Biochemist: What is the target?

Structural biologist: A RelE/ParE family toxin from a type II toxin-antitoxin system of Streptomycetaceae. The site combines a strand carrying A3 and L4, nearby loop residues M1 and Y6, and helical stretches from A8 to C33.

Biochemist: The target sequence is: MYALKYDATIAAVWDSLPPSVSARLSDVLASACTDPFTVTVPYGEDDGIMRMLVLDEVLVVIYLGHQTKTLHIYQIDYLG

The starting nanobody, numbered sequentially rather than by an antibody scheme, is: EVQLVESGGGLVQAGGSLRLSCVASGINIGIRNMAWYRQPPGNERDWVATIFLLSTTYADSVKGRFTVSRDNAKNTLYLQMNSLEPEDTATYYCWDDFREIWGQGTLVTVSS

Structure prediction before any mutation:
Amino acid sequence: MYALKYDATIAAVWDSLPPSVSARLSDVLASACTDPFTVTVPYGEDDGIMRMLVLDEVLVVIYLGHQTKTLHIYQIDYLG
Amino acid sequence: EVQLVESGGGLVQAGGSLRLSCVASGINIGIRNMAWYRQPPGNERDWVATIFLLSTTYADSVKGRFTVSRDNAKNTLYLQMNSLEPEDTATYYCWDDFREIWGQGTLVTVSS
């Protein structure tokens, strides 16, 4: 199971999301931390590291630290 | 502004149950490392339970009696307290680790 990591910039974007969107994303992020390849698609080249979550009007780019067992939120795009 | 507002405290007899709520505004709690603490009268604030995604951990003194949970759609953190003892008497606070923000607290009094 991967540990979720994010910085203050990501936290601020997350906090600005509509609550219904953040609730749905939270469920998918929990699933991604359990099995990151099941619910994500490659972001760019399929290097097994940079992945993307796509839901309704929001895109989340993550990166995986396989050695550290960490899942980092790199970018959140709310398309509105 | 970020606020955490606890509720659900009150007077309860030993052996009873209570469910505390902590409603958050200004943050979305789904990815937060959040916790419950309690401050017994005249004592320091003690850790009770932590929740982060699917993971929960508990202080030894409350294991098997207390359950932390959250409802992401309602942006609310819960603490279900069963088999209450007089030693559980305290003001209970919710805590957001990332912002280092406390709620105002809700008083729980357990009578024998």

How do they meet?

Structural biologist: All structures and binding changes here are computed, not measured. The binder's CDR1 lies against target L4, Y6, W14, D15 and S22. CDR2 meets M1, L4 and A30, while CDR3 reaches Y6, A8, A11 and D15.

Biochemist: What is your verdict on G to H at position 30 with I to R at position 31, both in CDR1?

Structural biologist: Very unfavourable; predicted binding falls sharply, and no reliable pose emerges. The binder's G30 only grazed target S26, but I31 nestled against L4, Y6 and W14. A charge probably suits that hydrophobic patch poorly, though histidine could also crowd it.

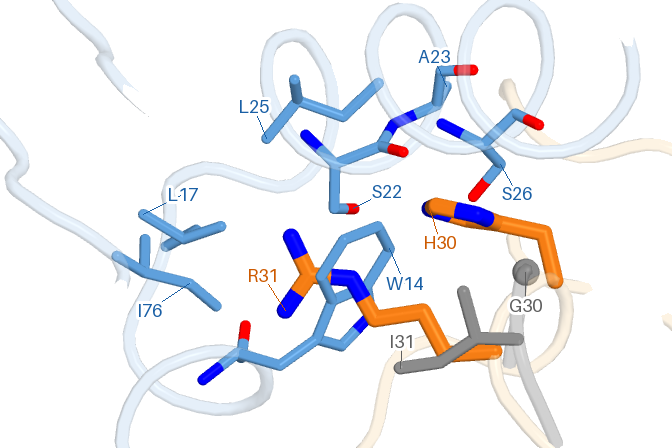
G to H at position 30 and I to R at position 31, laid onto the earlier pose near target W14 and S26, with old side chains gray, new ones orange and target residues blue. Each close-up shows one of several predicted models, with close polar atoms joined by dashes; some don't hold up in repeat predictions, and the text doesn't count them.

Biochemist: Does R to I at position 32, with F to Y at position 98, make a weaker binder?

Structural biologist: Yes, far weaker in the prediction, with no dependable placement. Isoleucine cannot reproduce CDR1's salt bridge from R32 to target D15. In CDR3, tyrosine adds a hydroxyl where F98 touched target Y6, A8 and A11. Either could hurt.

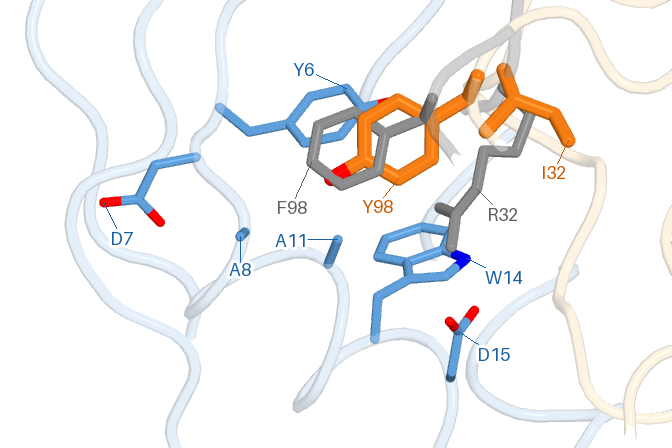
R to I at position 32 and F to Y at position 98, near target Y6, A11 and D15.

Biochemist: Which way does affinity shift with R to G at position 32 and R to Y at position 99?

Structural biologist: Steeply downward, as modelled. Both arginines, from CDR1 and CDR3, formed salt bridges with target D15. The mutant has no trustworthy pose, plausibly because that carboxylate loses its positive partners.

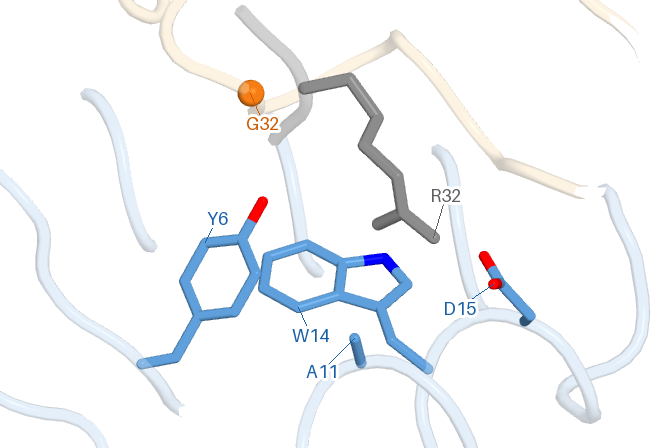
R to G at position 32, near target W14 and D15.

Biochemist: Any binding penalty from R to H at position 32 with D to E at position 97?

Structural biologist: None; a bonus is predicted, and this becomes the current lead. H32 hydrogen-bonds to target D15 in place of the salt bridge, and the binder's N28 gains contact with D15. The smaller ring may let CDR1 settle closer. CDR3 position 97 has no steady contact either way, but its contribution cannot be separated.

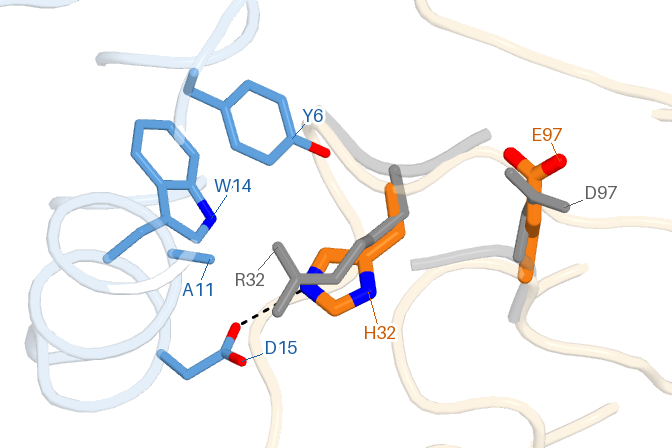
R to H at position 32 and D to E at position 97, with target W14 and D15.

Biochemist: Might N to R at position 28, H to R at position 32 and F to V at position 98 bind more poorly?

Structural biologist: Yes, much poorer binding is expected, and the pose becomes uncertain. In CDR1, N28 hydrogen-bonded to target W14, D15, L17 and S22. Arginine may disturb that network, while valine offers less surface to target Y6 and A11. Position 32 merely reverts to its starting residue.

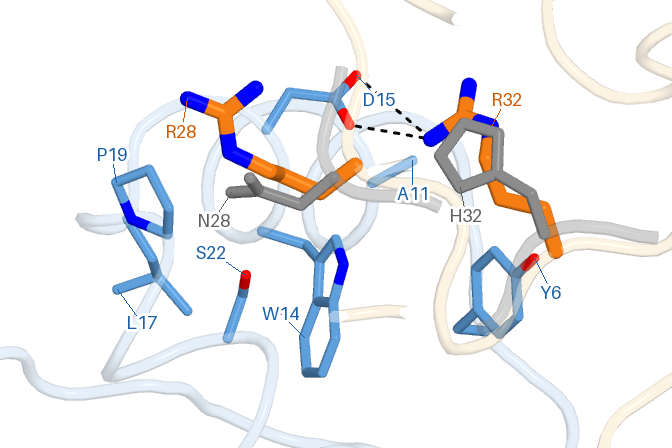
N to R at position 28 and H to R at position 32, near target W14, D15 and S22.

Biochemist: How do you judge F to Y at position 52, in CDR2?

Structural biologist: Unfavourable; predicted binding goes down. F52 only brushed target L4 in the current lead, whereas tyrosine hydrogen-bonds to its backbone. The contacts don't explain the loss, but they show that an added hydrogen bond need not help.

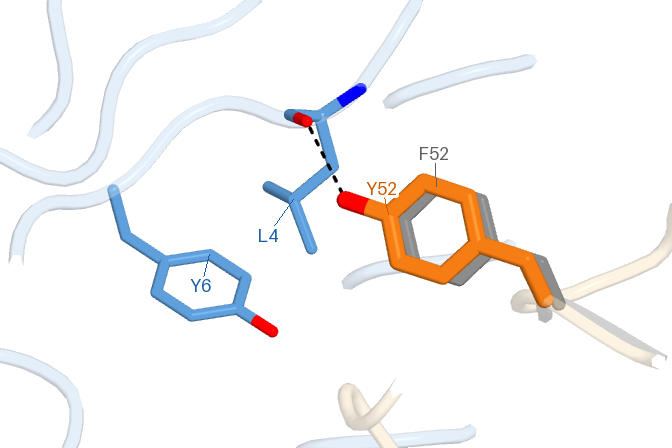
F to Y at position 52, beside target L4 and Y6.

Biochemist: Does H to N at position 32 weaken the binder?

Structural biologist: Yes, greatly, by prediction; no convincing pose remains. This edit stands alone, so position 32 matters. Asparagine can donate hydrogen bonds, but may lack the reach or geometry with which histidine and arginine engage target D15.

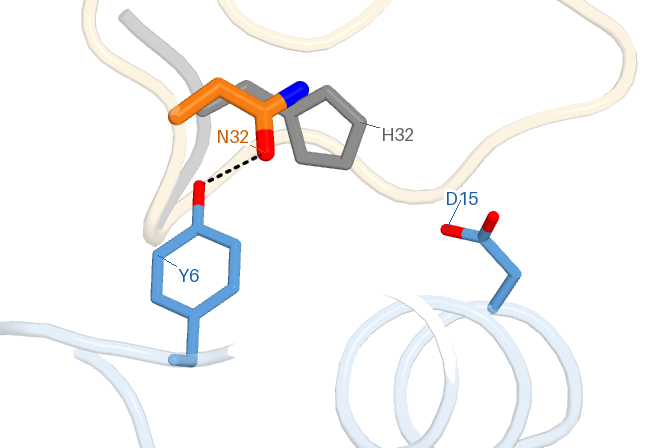
H to N at position 32, near target Y6 and D15.

Biochemist: Where does F to R at position 98 take affinity?

Structural biologist: Upward, in the prediction, making this the current lead. Arginine gives up phenylalanine's contact with target A8, keeps Y6 and A11, and hydrogen-bonds to the Y6 backbone. Its long stem probably preserves the packing while its tip adds a polar anchor.

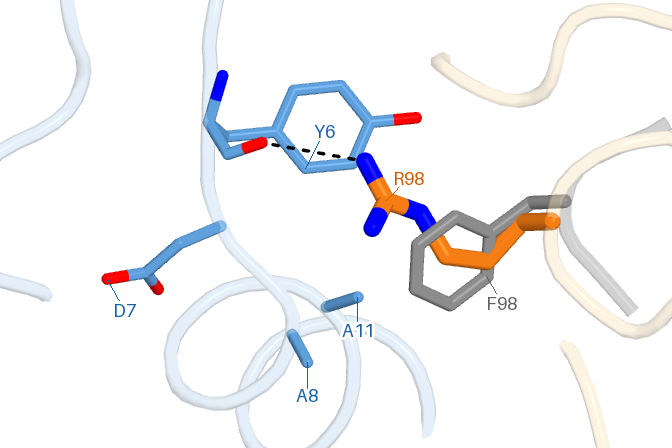
F to R at position 98, beside target Y6, A8 and A11.

Biochemist: Is there a penalty for H to Y at position 32, L to I at position 54 and R to M at position 98?

Structural biologist: Yes, a predicted penalty. Y32 keeps the hydrogen bond to target D15 and adds contact with Y6, A11 and W14. In CDR2, I54 trades target A30 for M1. M98 retains the packing but loses the bond to target Y6's backbone, which may outweigh those additions, though no edit is isolated.

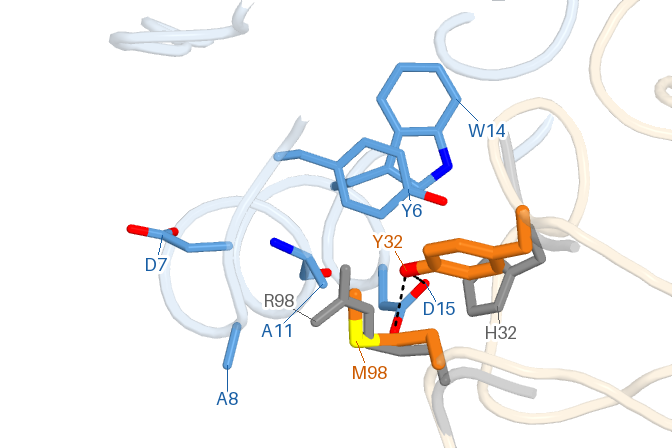
H to Y at position 32 and R to M at position 98, near target Y6, A11 and D15.

Biochemist: Would you expect poorer binding from G to Y at position 30 with L to I at position 54?

Structural biologist: Yes, far poorer, with no secure placement. The binder's G30 skimmed target W14 and S26, and L54 touched target A30. The previous mutant held a pose with I54, so I suspect tyrosine is too bulky for the glycine's place.

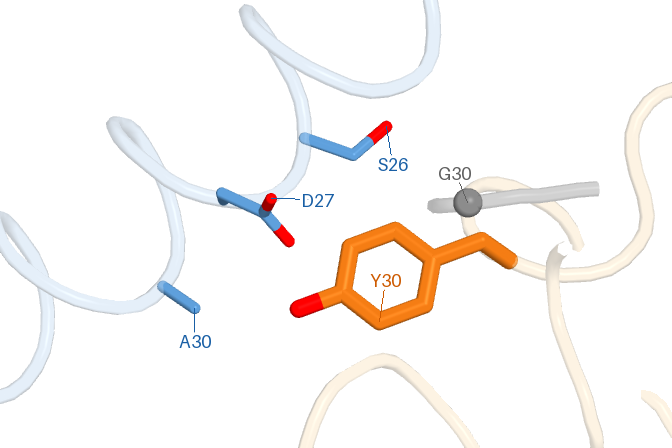
G to Y at position 30, near target S26, D27 and A30.

Biochemist: Your verdict on N to D at position 28, L to V at position 53 and R to I at position 98?

Structural biologist: Strongly unfavourable; predicted binding collapses and the pose is unresolved. Aspartate cannot donate N28's side-chain hydrogen bonds and brings negative charge near target D15. Valine shortens the CDR2 side chain touching target L4, and isoleucine lacks R98's polar tip. Any could contribute.

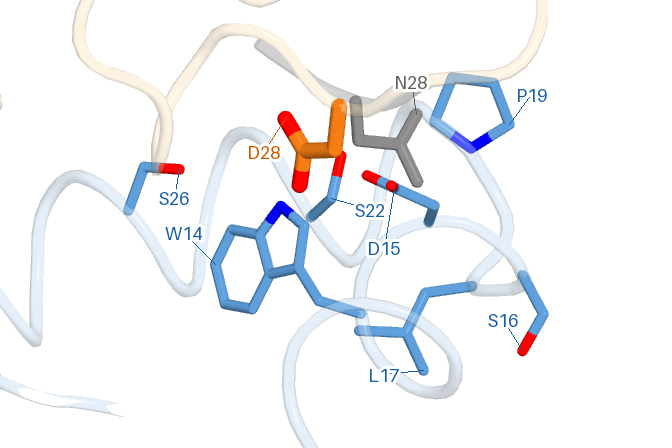
N to D at position 28, laid onto the earlier pose near target W14, D15, L17 and S22.

Biochemist: Is the binder weaker with N to K at position 28 and I to V at position 31?

Structural biologist: Yes, much weaker as computed, without a credible pose. Lysine probably cannot copy the compact amide's bonds to the target backbone and S22, and valine offers less bulk against target L4, Y6 and W14.

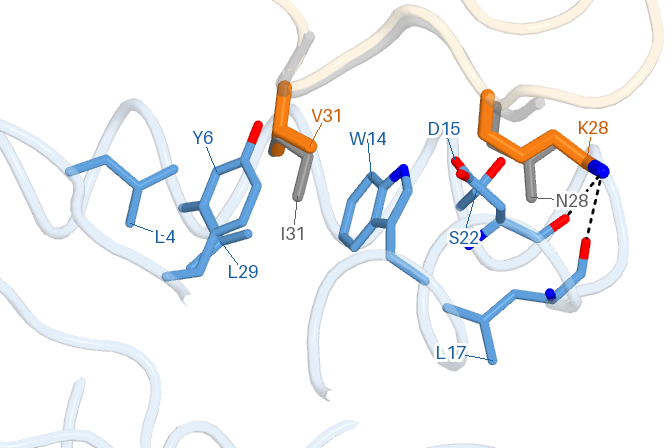
N to K at position 28 and I to V at position 31, near target Y6, W14 and S22.

Biochemist: Predict the direction for N to R at position 28 with R to F at position 98.

Structural biologist: Downward; affinity likely drops. R28 keeps hydrogen bonds to target W14, D15 and L17 and reaches P19, but loses the bond to S22. So arginine can fit here. F98 regains target A8 but forfeits the Y6 backbone bond, reversing an earlier predicted gain, which may account for the drop.

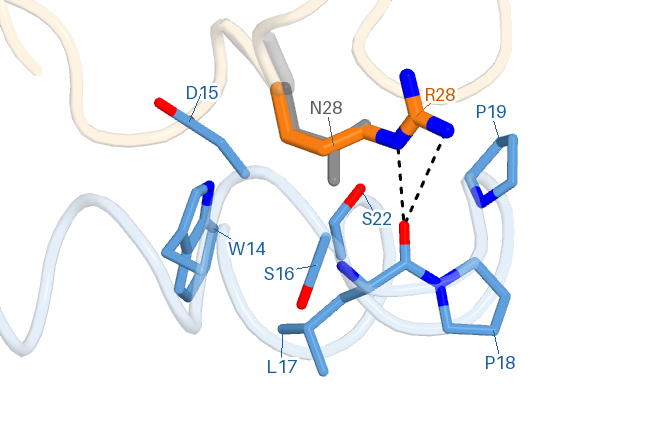
N to R at position 28, beside target W14, D15, P19 and S22.

Biochemist: Any cost to I to G at position 27 with L to F at position 53?

Structural biologist: Yes, a heavy predicted cost, and the placement becomes unreliable. Glycine removes the side chain resting against target D15 and may loosen CDR1. Phenylalanine may be too large where L53 met target L4.

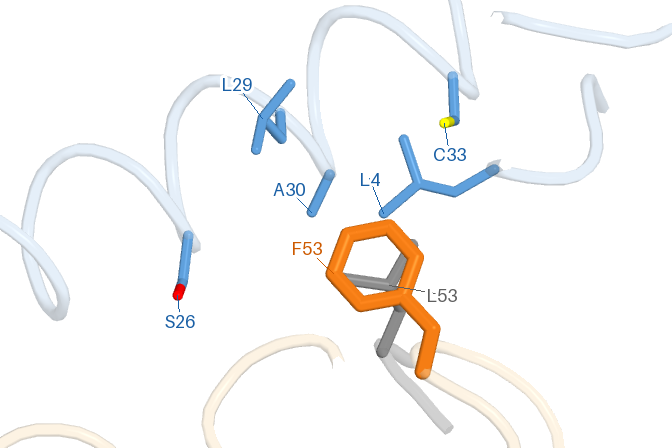
L to F at position 53, near target L4, L29 and A30.

Biochemist: Might F to R at position 52 with L to I at position 54 bind more poorly?

Structural biologist: No; it is predicted to bind better and becomes the current lead. R52 makes no steady contact, where F52 grazed target L4. I54 extends beyond target A30 to M1 and C33, and the binder's L53 gains L29 and A30. CDR2 seems better seated, although I54 also appeared in losing mutants, so neither edit earns sole credit.

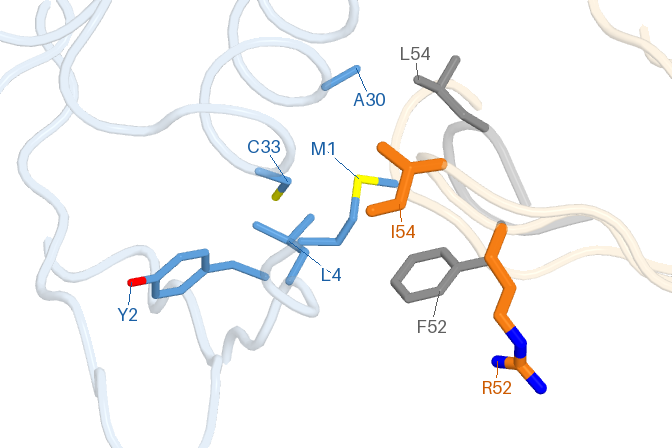
F to R at position 52 and L to I at position 54, near target M1, A30 and C33.

Biochemist: How do you rate G to S at position 26 with I to L at position 54?

Structural biologist: Unfavourable; modelled binding declines. CDR1 position 26 still only grazes target D15, leucine touches the same target residues as isoleucine, and the binder's N28 even gains contact with D15. The contacts leave this loss unexplained.

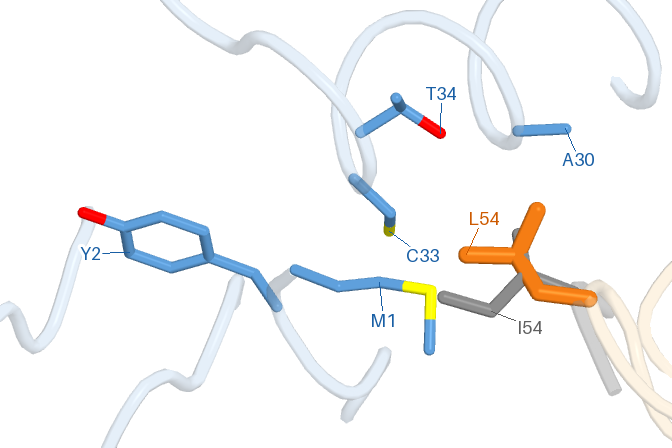
I to L at position 54, beside target M1, A30 and C33.

Biochemist: Do N to D at position 33, I to Y at position 54 and S to E at position 55 weaken it?

Structural biologist: No, it is predicted to be stronger, and becomes the current lead. Y54 keeps target M1 and C33, leaves A30, and gains A3 and L4, so its ring may cover the strand better. Binder positions 33 in CDR1 and 55 in CDR2 make no steady contact before or after, though their new charges could contribute.

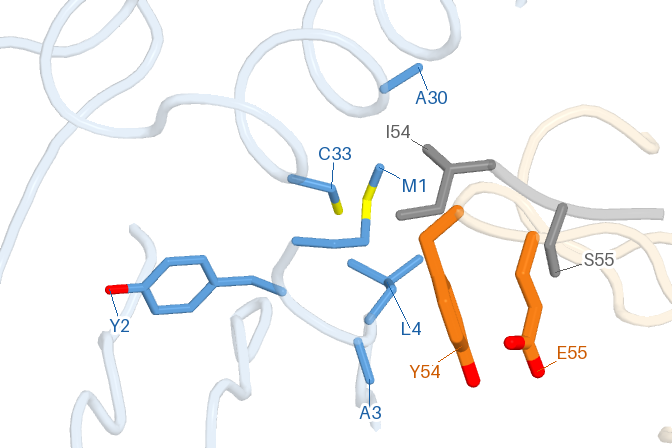
I to Y at position 54 and S to E at position 55, near target M1, A3, L4 and C33.

Biochemist: Which design is best overall?

Structural biologist: That last mutant, with a confidently modelled interface and far better predicted binding than the start. It carries H32, D33, R52, Y54, E55, E97 and R98: EVQLVESGGGLVQAGGSLRLSCVASGINIGIHDMAWYRQPPGNERDWVATIRLYETTYADSVKGRFTVSRDNAKNTLYLQMNSLEPEDTATYYCWDERREIWGQGTLVTVSS

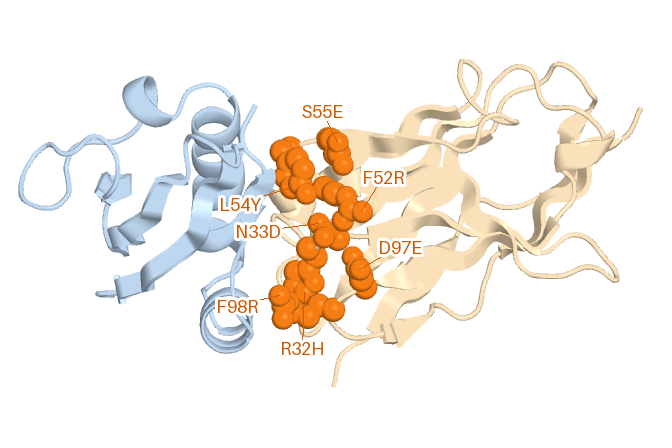
The final complex, with the target pale blue, the binder pale orange and side chains differing from the start as orange spheres.

Biochemist: So what does this target want from a binder?

Structural biologist: The predictions favour a compact amide at binder position 28, bonding to the target backbone and S22, and hydrophobic I31 against target L4, Y6 and W14. Target D15 is best served by binder H32 and R99, with I27 alongside. Arginine at position 98 combines packing with a bond to target Y6's backbone. In CDR2, L53 and Y54 cover the largely hydrophobic surface around target M1, L4, A30 and C33.

They disfavour asparagine at position 32 and tyrosine at position 52, each tried alone. Bulk at position 30, charge at positions 28 or 31, and stripping target D15 of its partners also look risky, although that evidence comes from combined edits.